Tuning a minibinder against the phosphatase KdsC

The binder covered a strand, a neighbouring helix and the nearby loops of 3-deoxy-D-manno-octulosonate 8-phosphate phosphatase KdsC from Gemmatimonadota. This surface offered backbone for pairing and a nonpolar patch bordered by charges. All structures and outcomes here were computed, and none was measured in an experiment.

Target sequence: MEIPRATAERIRLVVLDVDGVMTDGGVYIGATGNGEAIEFKRFDVQDGLGVKMLKQAGIQVAIVSGRVSEATELRAAELGVADVFQDDGARKVMILGLLLAARKVTWSEVALLGDDLADLPALRRVGLPATVANGTAEVRNVAAWRSSTPGGRGAVREFAEALLKARGEWDELVEEYCRERGG

Starting minibinder, 93 residues: MKPRAFIEFFEEEDGSLYANILFQEYRDDGGRSRSRMRISRLPMSHLDDFLRALKEYLPSKEDRQKIVAALQAAREKVAKAKSKKVTIEIELD

Predicted structure:
């Protein structure tokens, strides 16, 4: 499935859900020796380059999550993503509205990569609703693009590539990346 | 137990001003569970647009005015102090 060029060219902000998009949806929950709750998530390394390529193309990247999690904060920092808006109530339209106001971006300029019912109200509003291979039936019905790979297994990288190819920018970004590393 | 906001206000090297805000509410289970919303790196240059959007989450004008007052106080402290970062906790209605 290809992203229309006109749609791709309007996008100024890519918003990523975490669980089921940047991860496979699994959350490891435990406690420290002091009894404090701790949470681990598994992230795919391929997605990191996808995020970096988006940023290099001048596209803002943000993370919006229905869980407040230190694991998400750590991954965002590693990726150089400063815009992390998290809400335990998973009120995605509200938290996206706050993010868009904070960055002066309109709904039509947003791509959202989501996977489940919590994302559905926001997916109906954004300019480019996108999903992953594991997206629920309801999400797939509204999505304009769907990855072949599941969340946590390179789906974010696949989306980044598709968007940048639709904009005609992927090949140049690849050459720039190689040049910076002697090739 | 009343809701709270935790504000971390800071200045970047270029003089730009930002805030991290954590909103925390307590459920009716004796405080065993809580609902949090965290906003990272809110630019002060976009504060008015943010406050307008915040009305949906925080409809009380008094509470929004408490947020504004706290941010203004933090800005003054950053301008006067050696540290480029200030933290403030406020109680909401």
């Amino acid at each position: 499935m290809e992203i229309p060029r006109a749609t791709a060219e309007r996008i100024r902000l890519v918003v990523l859900d975490v669980d089921g998009v940047m991860t496979d949806g699994g959350v490891y929950i435990g406690a420290t020796g002091n009894g404090e709750a701790i949470e681990f998530k598994r992230f795919d390394v391929q997605d990191g380059l996808g995020v970096k390529m988006l940023k290099q193309a001048g596209i803002q990247v943000a993370i919006v999550s229905g869980r407040v999690s230190e694991a998400t904060e750590l991954r965002a920092a590693e990726l150089g993503v400063a815009d992390v808006f998290q809400d335990d109530g998973a009120r995605k339209v509200m938290i996206l509205g706050l993010l868009l106001a904070a960055r002066k971006v309109t709904w039509s300029e947003v791509a959202l990569l989501g996977d489940d019912l919590a994302d559905l109200p926001a997916l109906r509003r954004v300019g480019l609703p996108a999903t992953v291979a594991n997206g629920t039936a309801e999400v797939r019905n509204v999505a304009a693009w769907r990855s072949s790979t599941p969340g946590g297994r390179g789906a974010v990288r696949e989306f980044a590539e598709a968007l940048l190819k639709a904009r005609g920018e992927w090949d140049e970004l690849v050459e720039e990346y190689c040049r910076e590393r002697g090739g | 137990m009343k809701p709270r906001a935790f504000i971390e206000f800071f200045e970047e090297e270029d003089g730009s001003l930002y805030a991290n805000i954590l909103f925390q509410e307590y459920r009716d289970d004796g405080g065993r569970s809580r609902s949090r919303m965290r906003i990272s790196r809110l630019p002060m240059s976009h504060l008015d647009d943010f406050l307008r959007a915040l009305k949906e989450y925080l409809p009380s004008k008094e509470d929004r005015q408490k947020i504004v007052a706290a941010l203004q106080a933090a800005r003054e402290k950053v301008a006067k102090a050696k540290s480029k970062k200030v933290t403030i906790e406020i109680e909401l209605d």

The binder's third strand and the following loop paired with target Val84, Gln86 and Asp88, while its first helix lay over target Met94, Leu98 and Ala102. Each step was made from the best design so far, the current lead, and compared with it.

Step 1 flagged p.Arg36Asn/p.Ser40Ile/p.Arg41Ser for a large predicted affinity loss. Binder Arg36 had formed a salt bridge with target Asp88, Ser40 had hydrogen-bonded to target Val84's backbone, and Arg41 had rested against target Ala82. Asparagine lacks the charge and isoleucine the hydroxyl for those bonds, but the variant could not be placed reliably, and no single edit could be blamed.

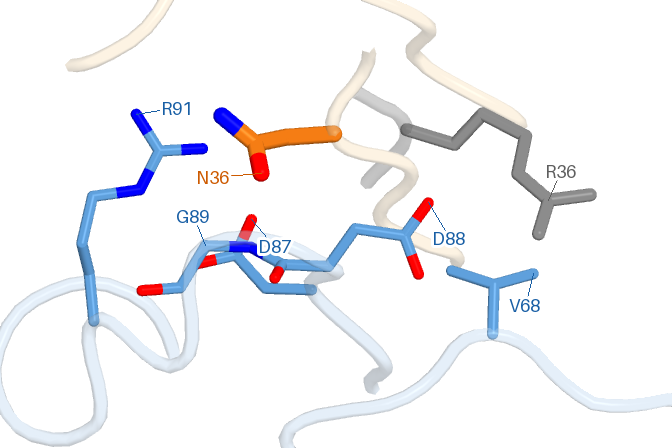
The p.Arg36Asn edit on the earlier pose, with the old side chain gray, the new one orange, and target residues including Val68 and Asp88 blue. Dashes in these pictures mark polar contacts in a single prediction; the discussion ignores those that don't recur across predictions.

In step 2, the binder was altered by p.Pro43Met/p.His46Glu/p.Glu56Met, and its predicted grip loosened sharply. Binder Pro43 and Glu56 had touched target Ala102 and Met94, respectively, and His46 had hydrogen-bonded to the backbone of that alanine. No dependable pose emerged. Glutamate cannot normally donate a hydrogen bond, which may have contributed.

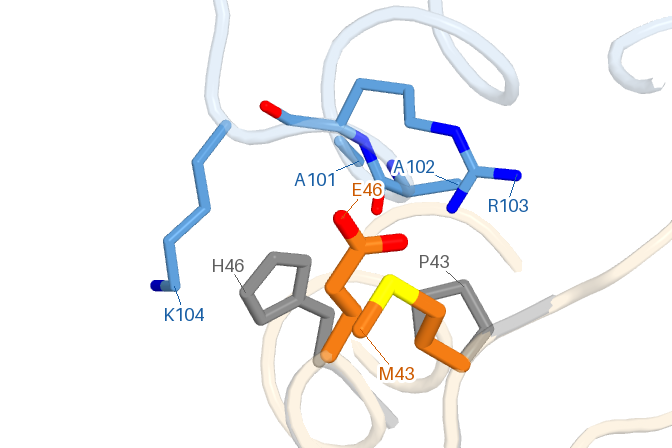
The p.Pro43Met/p.His46Glu edits on the earlier pose, beside target Ala102, Arg103 and Lys104.

Step 3 evaluated p.Arg34Glu/p.Ile39Pro/p.Leu54Pro, predicted to bind far more loosely than the current lead. Binder Ile39 had leaned on target Phe85, and Leu54 on target Leu98, while Arg34 only grazed target Asp88. Proline lacks a backbone amide hydrogen and could have disrupted both strand and helix, though the new contacts were too uncertain to read.

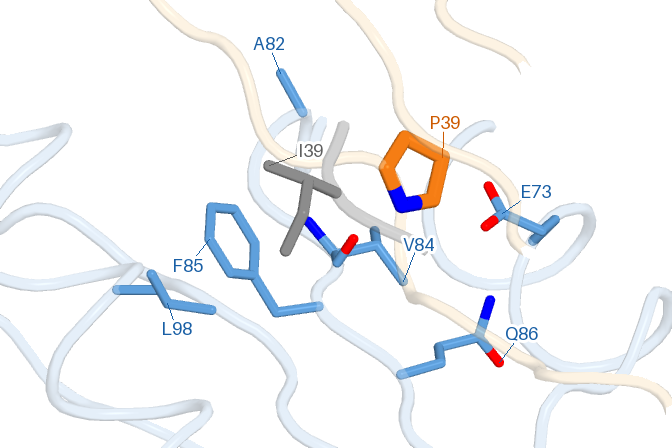
The p.Ile39Pro edit on the earlier pose, near target Val84, Phe85 and Gln86.

Step 4 examined p.Met37Leu/p.Arg38Ile/p.Ile39Val, and predicted binding was enhanced. Binder Met37 had touched target Asp87, Met94, Ile95 and Leu98; Leu37 settled against Phe85 and Ile95, and Val39 kept the Phe85 contact. Binder Ile38 gave up arginine's salt bridge to target Glu73 and paired its backbone with Val84 instead of Gln86.

The strand had thus slipped by two residues: binder Arg34 replaced Arg36 as the backbone partner of target Asp88, which also gained a salt bridge from binder Arg27. Isoleucine and valine suit strands and may have favored this alignment, although it brought binder Glu25 near the like charge of target Asp87. All three edits were carried forward.

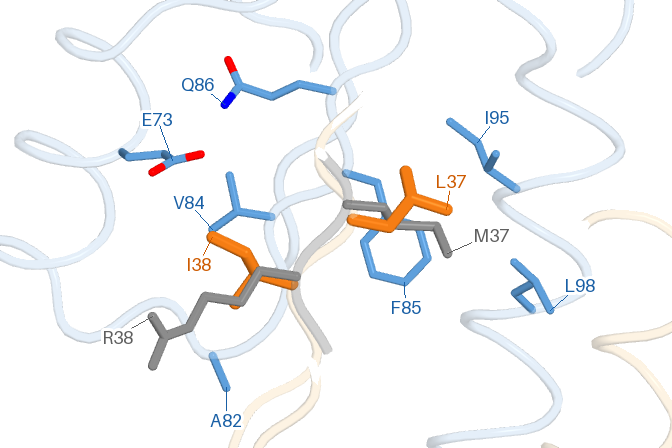
The p.Met37Leu/p.Arg38Ile edits near target Val84, Phe85 and Ile95, with the old binder laid onto the new pose.

In step 5, with p.His46Asp/p.Phe50Leu/p.Ala53Asp, the modelled interaction suffered badly. Binder His46 had bonded to target Ala102's backbone, while Phe50 and Ala53 had covered target Leu98. No reliable arrangement was found. Setting a charge against leucine was one plausible cost, alongside losing the histidine and phenylalanine rings.

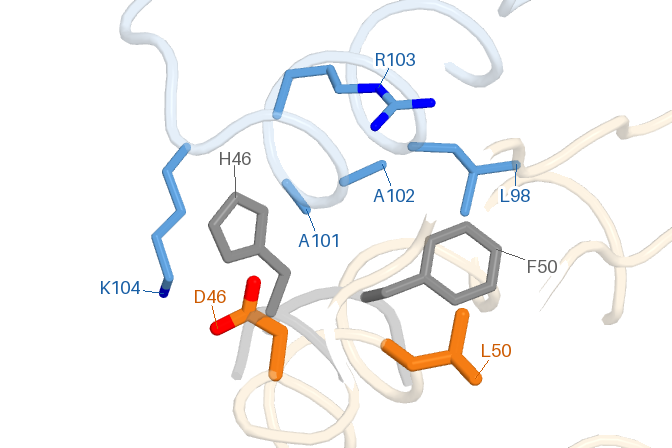
The p.His46Asp/p.Phe50Leu edits on the earlier pose, facing target Leu98, Ala102 and Lys104.

The p.Phe50Tyr variant of step 6 showed greatly reduced predicted binding. Binder Phe50 had nestled against target Leu98 and Ala102, whereas tyrosine only brushed Ala102. The binder shifted, and its Arg27 and Arg34 lost their bonds to target Asp88. A single added hydroxyl sufficed, suggesting a snug site with no room or partner for a polar group.

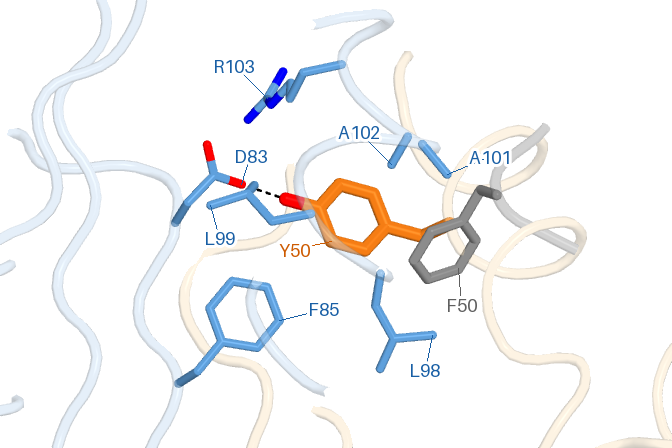
The p.Phe50Tyr edit among target Phe85, Leu98 and Ala102.

Step 7 flagged p.Leu42Phe as making little difference to predicted affinity. Both side chains reached from a binder loop to target Ala102, so the ring apparently fitted without adding much. New hydrogen bonds from binder Ser35 to target Gln86 and Asp87 brought no clear benefit, and the edit was not kept.

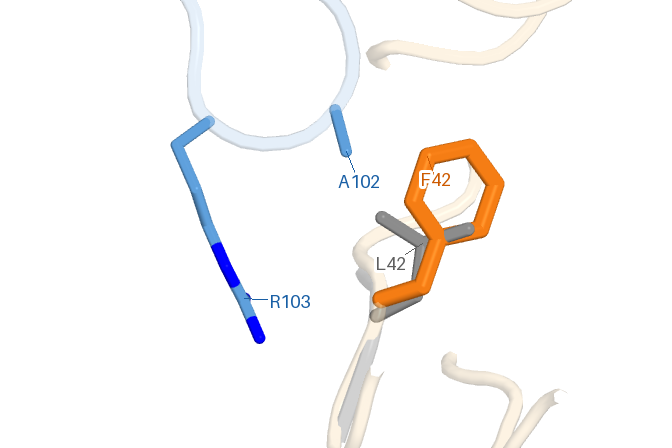
The p.Leu42Phe edit beside target Ala102 and Arg103.

In step 8, p.Ser35Arg/p.Leu37Arg/p.Ser40Ala altered the binder, and its computed grip became far weaker. Binder Ser35 had touched target Asp87, Leu37 had sat against target Phe85 and Ile95, and Ser40 had bonded to target Ala82's backbone. The variant's placement was uncertain, but burying arginine in a nonpolar patch and removing the Ser40 hydroxyl could both have hurt.

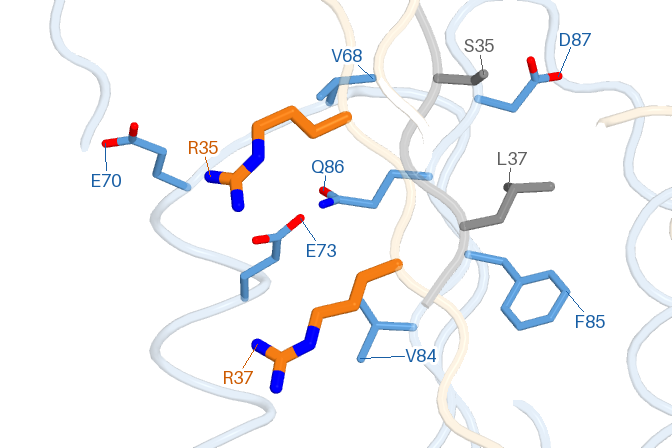
The p.Ser35Arg/p.Leu37Arg edits on the earlier pose, near target Phe85 and Asp87.

Step 9 evaluated p.Ile38Lys, which gave a looser predicted binder than the current lead. Lysine restored the salt bridge to target Glu73, but its backbone partner reverted from Val84 to Gln86. Target Asp88 returned to binder Arg36, losing Arg27 and Arg34. Both arginine and lysine at binder position 38 therefore accompanied the original alignment, suggesting that an attractive charge pair can hold a strand in a less favorable position.

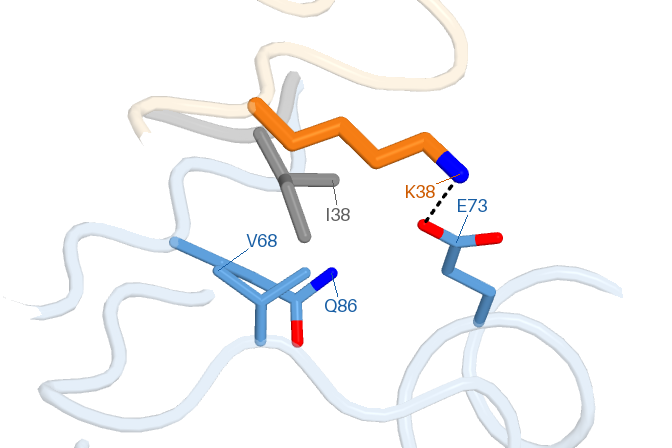
The p.Ile38Lys edit near target Val68, Glu73 and Gln86, with the old binder laid onto the new pose.

Step 10 examined p.Tyr57Arg, and predicted binding was severely diminished. Binder Tyr57 had lain against target Met94, and with arginine there was no trustworthy pose. Aromatic rings pack well with methionine, and a flexible, charged chain was probably a poor substitute.

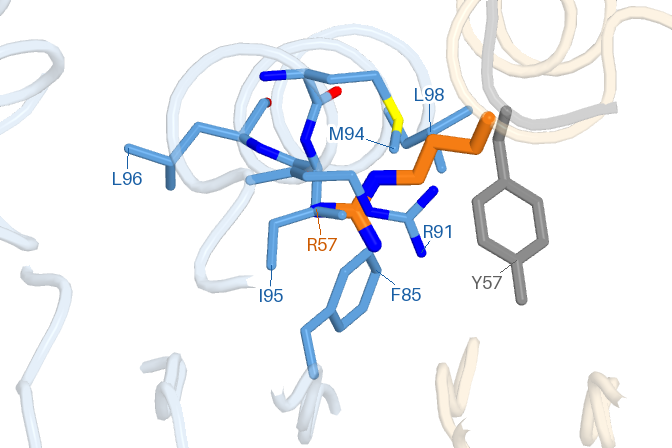
The p.Tyr57Arg edit on the earlier pose, beside target Arg91, Met94 and Leu98.

In step 11, with p.Ser33Gly/p.Leu37Tyr/p.Tyr57Asn, the predicted interaction suffered. Binder Tyr37 reached more of the target than leucine had and hydrogen-bonded to Asp87, while binder position 33 still skimmed target Val68 and Asn57 still met target Met94. However, binder Arg27 lost its salt bridge to target Asp88. That loss, or the missing ring at position 57, may have outweighed the added contacts.

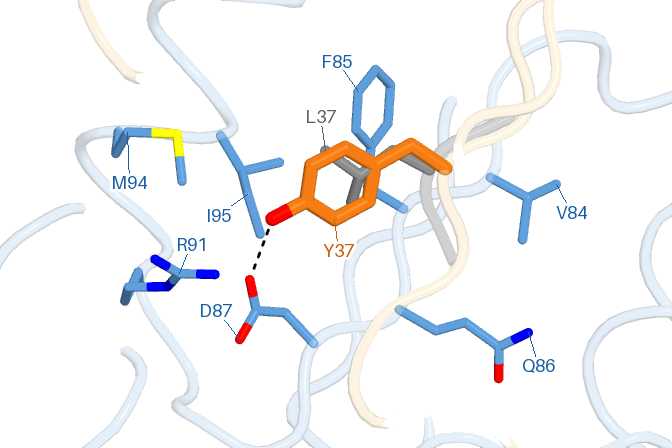
The p.Leu37Tyr edit among target Phe85, Asp87 and Ile95.

The p.Ile38Tyr/p.Asp49Phe/p.Ala53Met variant of step 12 showed much weaker computed binding. Binder Asp49 had formed a salt bridge with target Lys104, which phenylalanine cannot do. Binder Ile38 had fitted against target Glu73 and Val84, and Ala53 against target Leu98. Larger residues may have crowded those sites, but no convincing pose was available to confirm it.

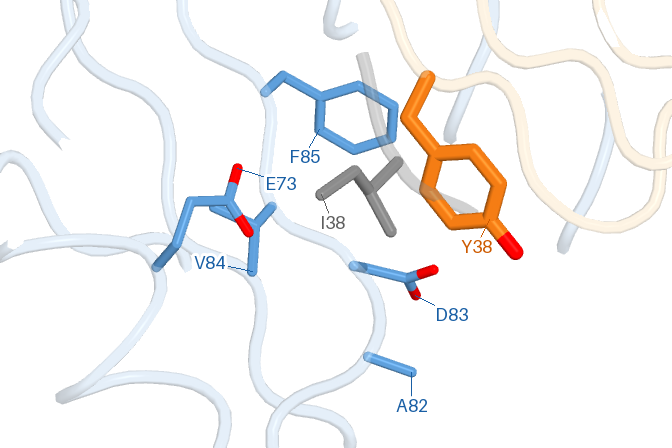
The p.Ile38Tyr edit near target Glu73, Val84 and Phe85.

Step 13 flagged p.Ala73Glu for a predicted affinity gain. This position on the binder's second helix, distinct from the target's own Glu73, had no consistent target contact before or after. Elsewhere, binder Ser40 exchanged a backbone bond with target Ala82 for one with Asp83, and binder Arg34 and Ile38 lost some packing. The contacts did not explain the gain. The edit joined the current lead.

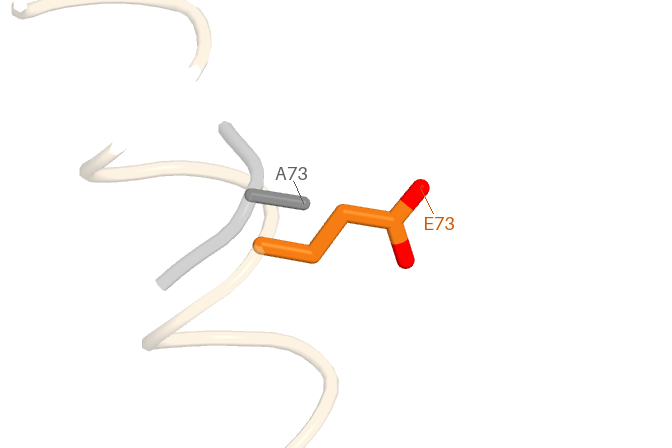
The binder's p.Ala73Glu edit, with no target residue close enough to draw.

In step 14, the binder was altered by p.Val39His/p.Arg41Phe/p.Tyr57Glu, and its expected grip slackened greatly. Binder Val39 had touched target Phe85, Arg41 had bonded through its backbone to target Arg103, and Tyr57 had covered target Met94 and Leu98. The new arrangement was unresolved, but polar replacements at positions 39 and 57 plausibly mismatched their nonpolar partners.

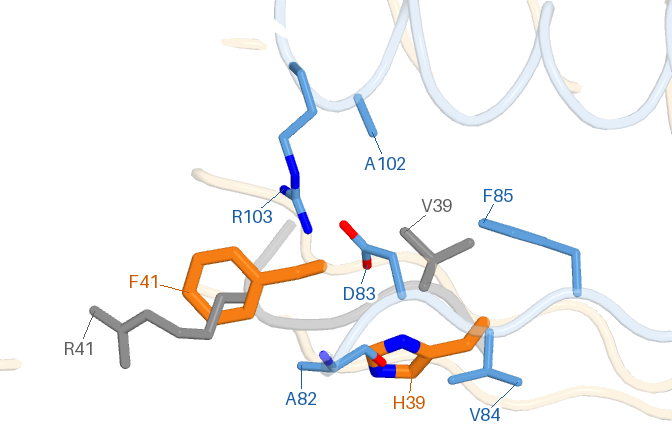
The p.Val39His/p.Arg41Phe edits on the earlier pose, near target Phe85 and Arg103.

Step 15 evaluated p.Arg27Trp/p.Ser33Trp/p.Arg36Leu, modelled as a far looser binder than the current lead. Binder Trp27 and Leu36 both touched target Val68, and Leu36 kept the backbone bond to target Gln86, while Trp33 found no steady partner. Gone were the arginines' salt bridges to target Asp88 and Glu73, binder Glu25's bridge to target Arg91, and binder Arg34's pairing with Asp88. A new bridge from binder Arg32 to target Glu70 apparently could not compensate.

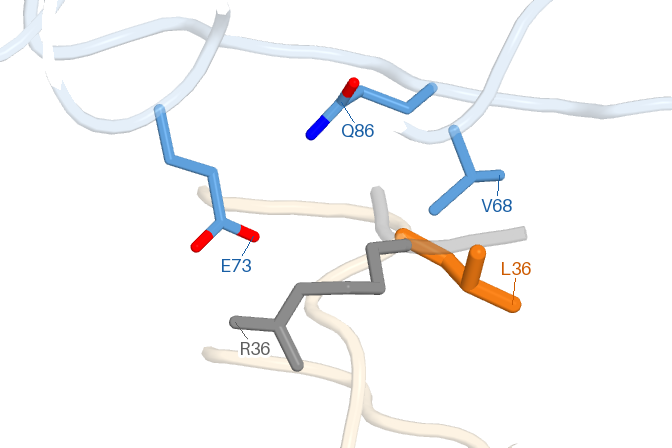
The p.Arg36Leu edit beside target Val68, Glu73 and Gln86.

Step 16 examined p.Ser33Ile/p.Arg41Ile/p.Tyr57Trp, and predicted binding fell steeply. Binder Ser33 had made only glancing contacts, Arg41 had offered its backbone to target Arg103, and Tyr57 had spanned target Met94 and Leu98. Tryptophan may have been too bulky, but with combined edits and no reliable pose, the cause remained open.

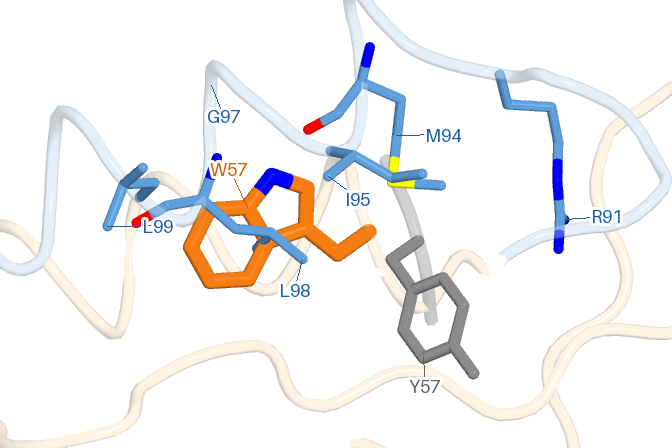
The p.Tyr57Trp edit on the earlier pose, near target Arg91, Met94 and Leu98.

The best design overall came from step 13 and carried p.Met37Leu/p.Arg38Ile/p.Ile39Val/p.Ala73Glu. It was predicted to bind far better than the start, with a confidently modelled interface.

Final sequence: MKPRAFIEFFEEEDGSLYANILFQEYRDDGGRSRSRLIVSRLPMSHLDDFLRALKEYLPSKEDRQKIVAALQEAREKVAKAKSKKVTIEIELD

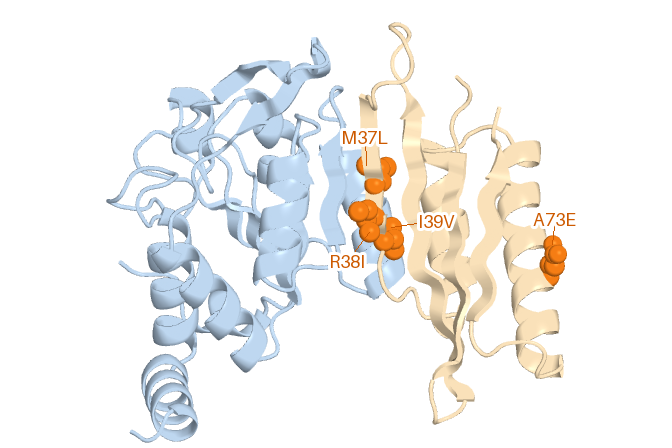
The whole final complex, with the target pale blue, the binder pale orange, and side chains that differ from the start as orange spheres.

The predictions favored a binder strand whose positions 34, 36 and 38 paired with target Asp88, Gln86 and Val84, with moderately sized nonpolar residues at binder positions 37 to 39. On the binder's helix they favored Phe50 against target Leu98 and Ala102, and Tyr57 against target Met94 and Leu98. Binder position 42 accepted leucine or phenylalanine, and glutamate was preferred at binder position 73 for reasons that stayed unclear.

Around this core, the predictions favored keeping binder Arg27, Arg36 and Asp49 opposite target Asp88, Glu73 and Lys104, and binder Ser40 and His46 as partners for the target's backbone, although that evidence came only from combined edits. Single edits argued against lysine at binder position 38, tyrosine at 50 and arginine at 57. Combined edits cautioned against replacing binder Arg41, putting proline in the contacting strand or helix, and adding charge or bulk over the target's nonpolar patch.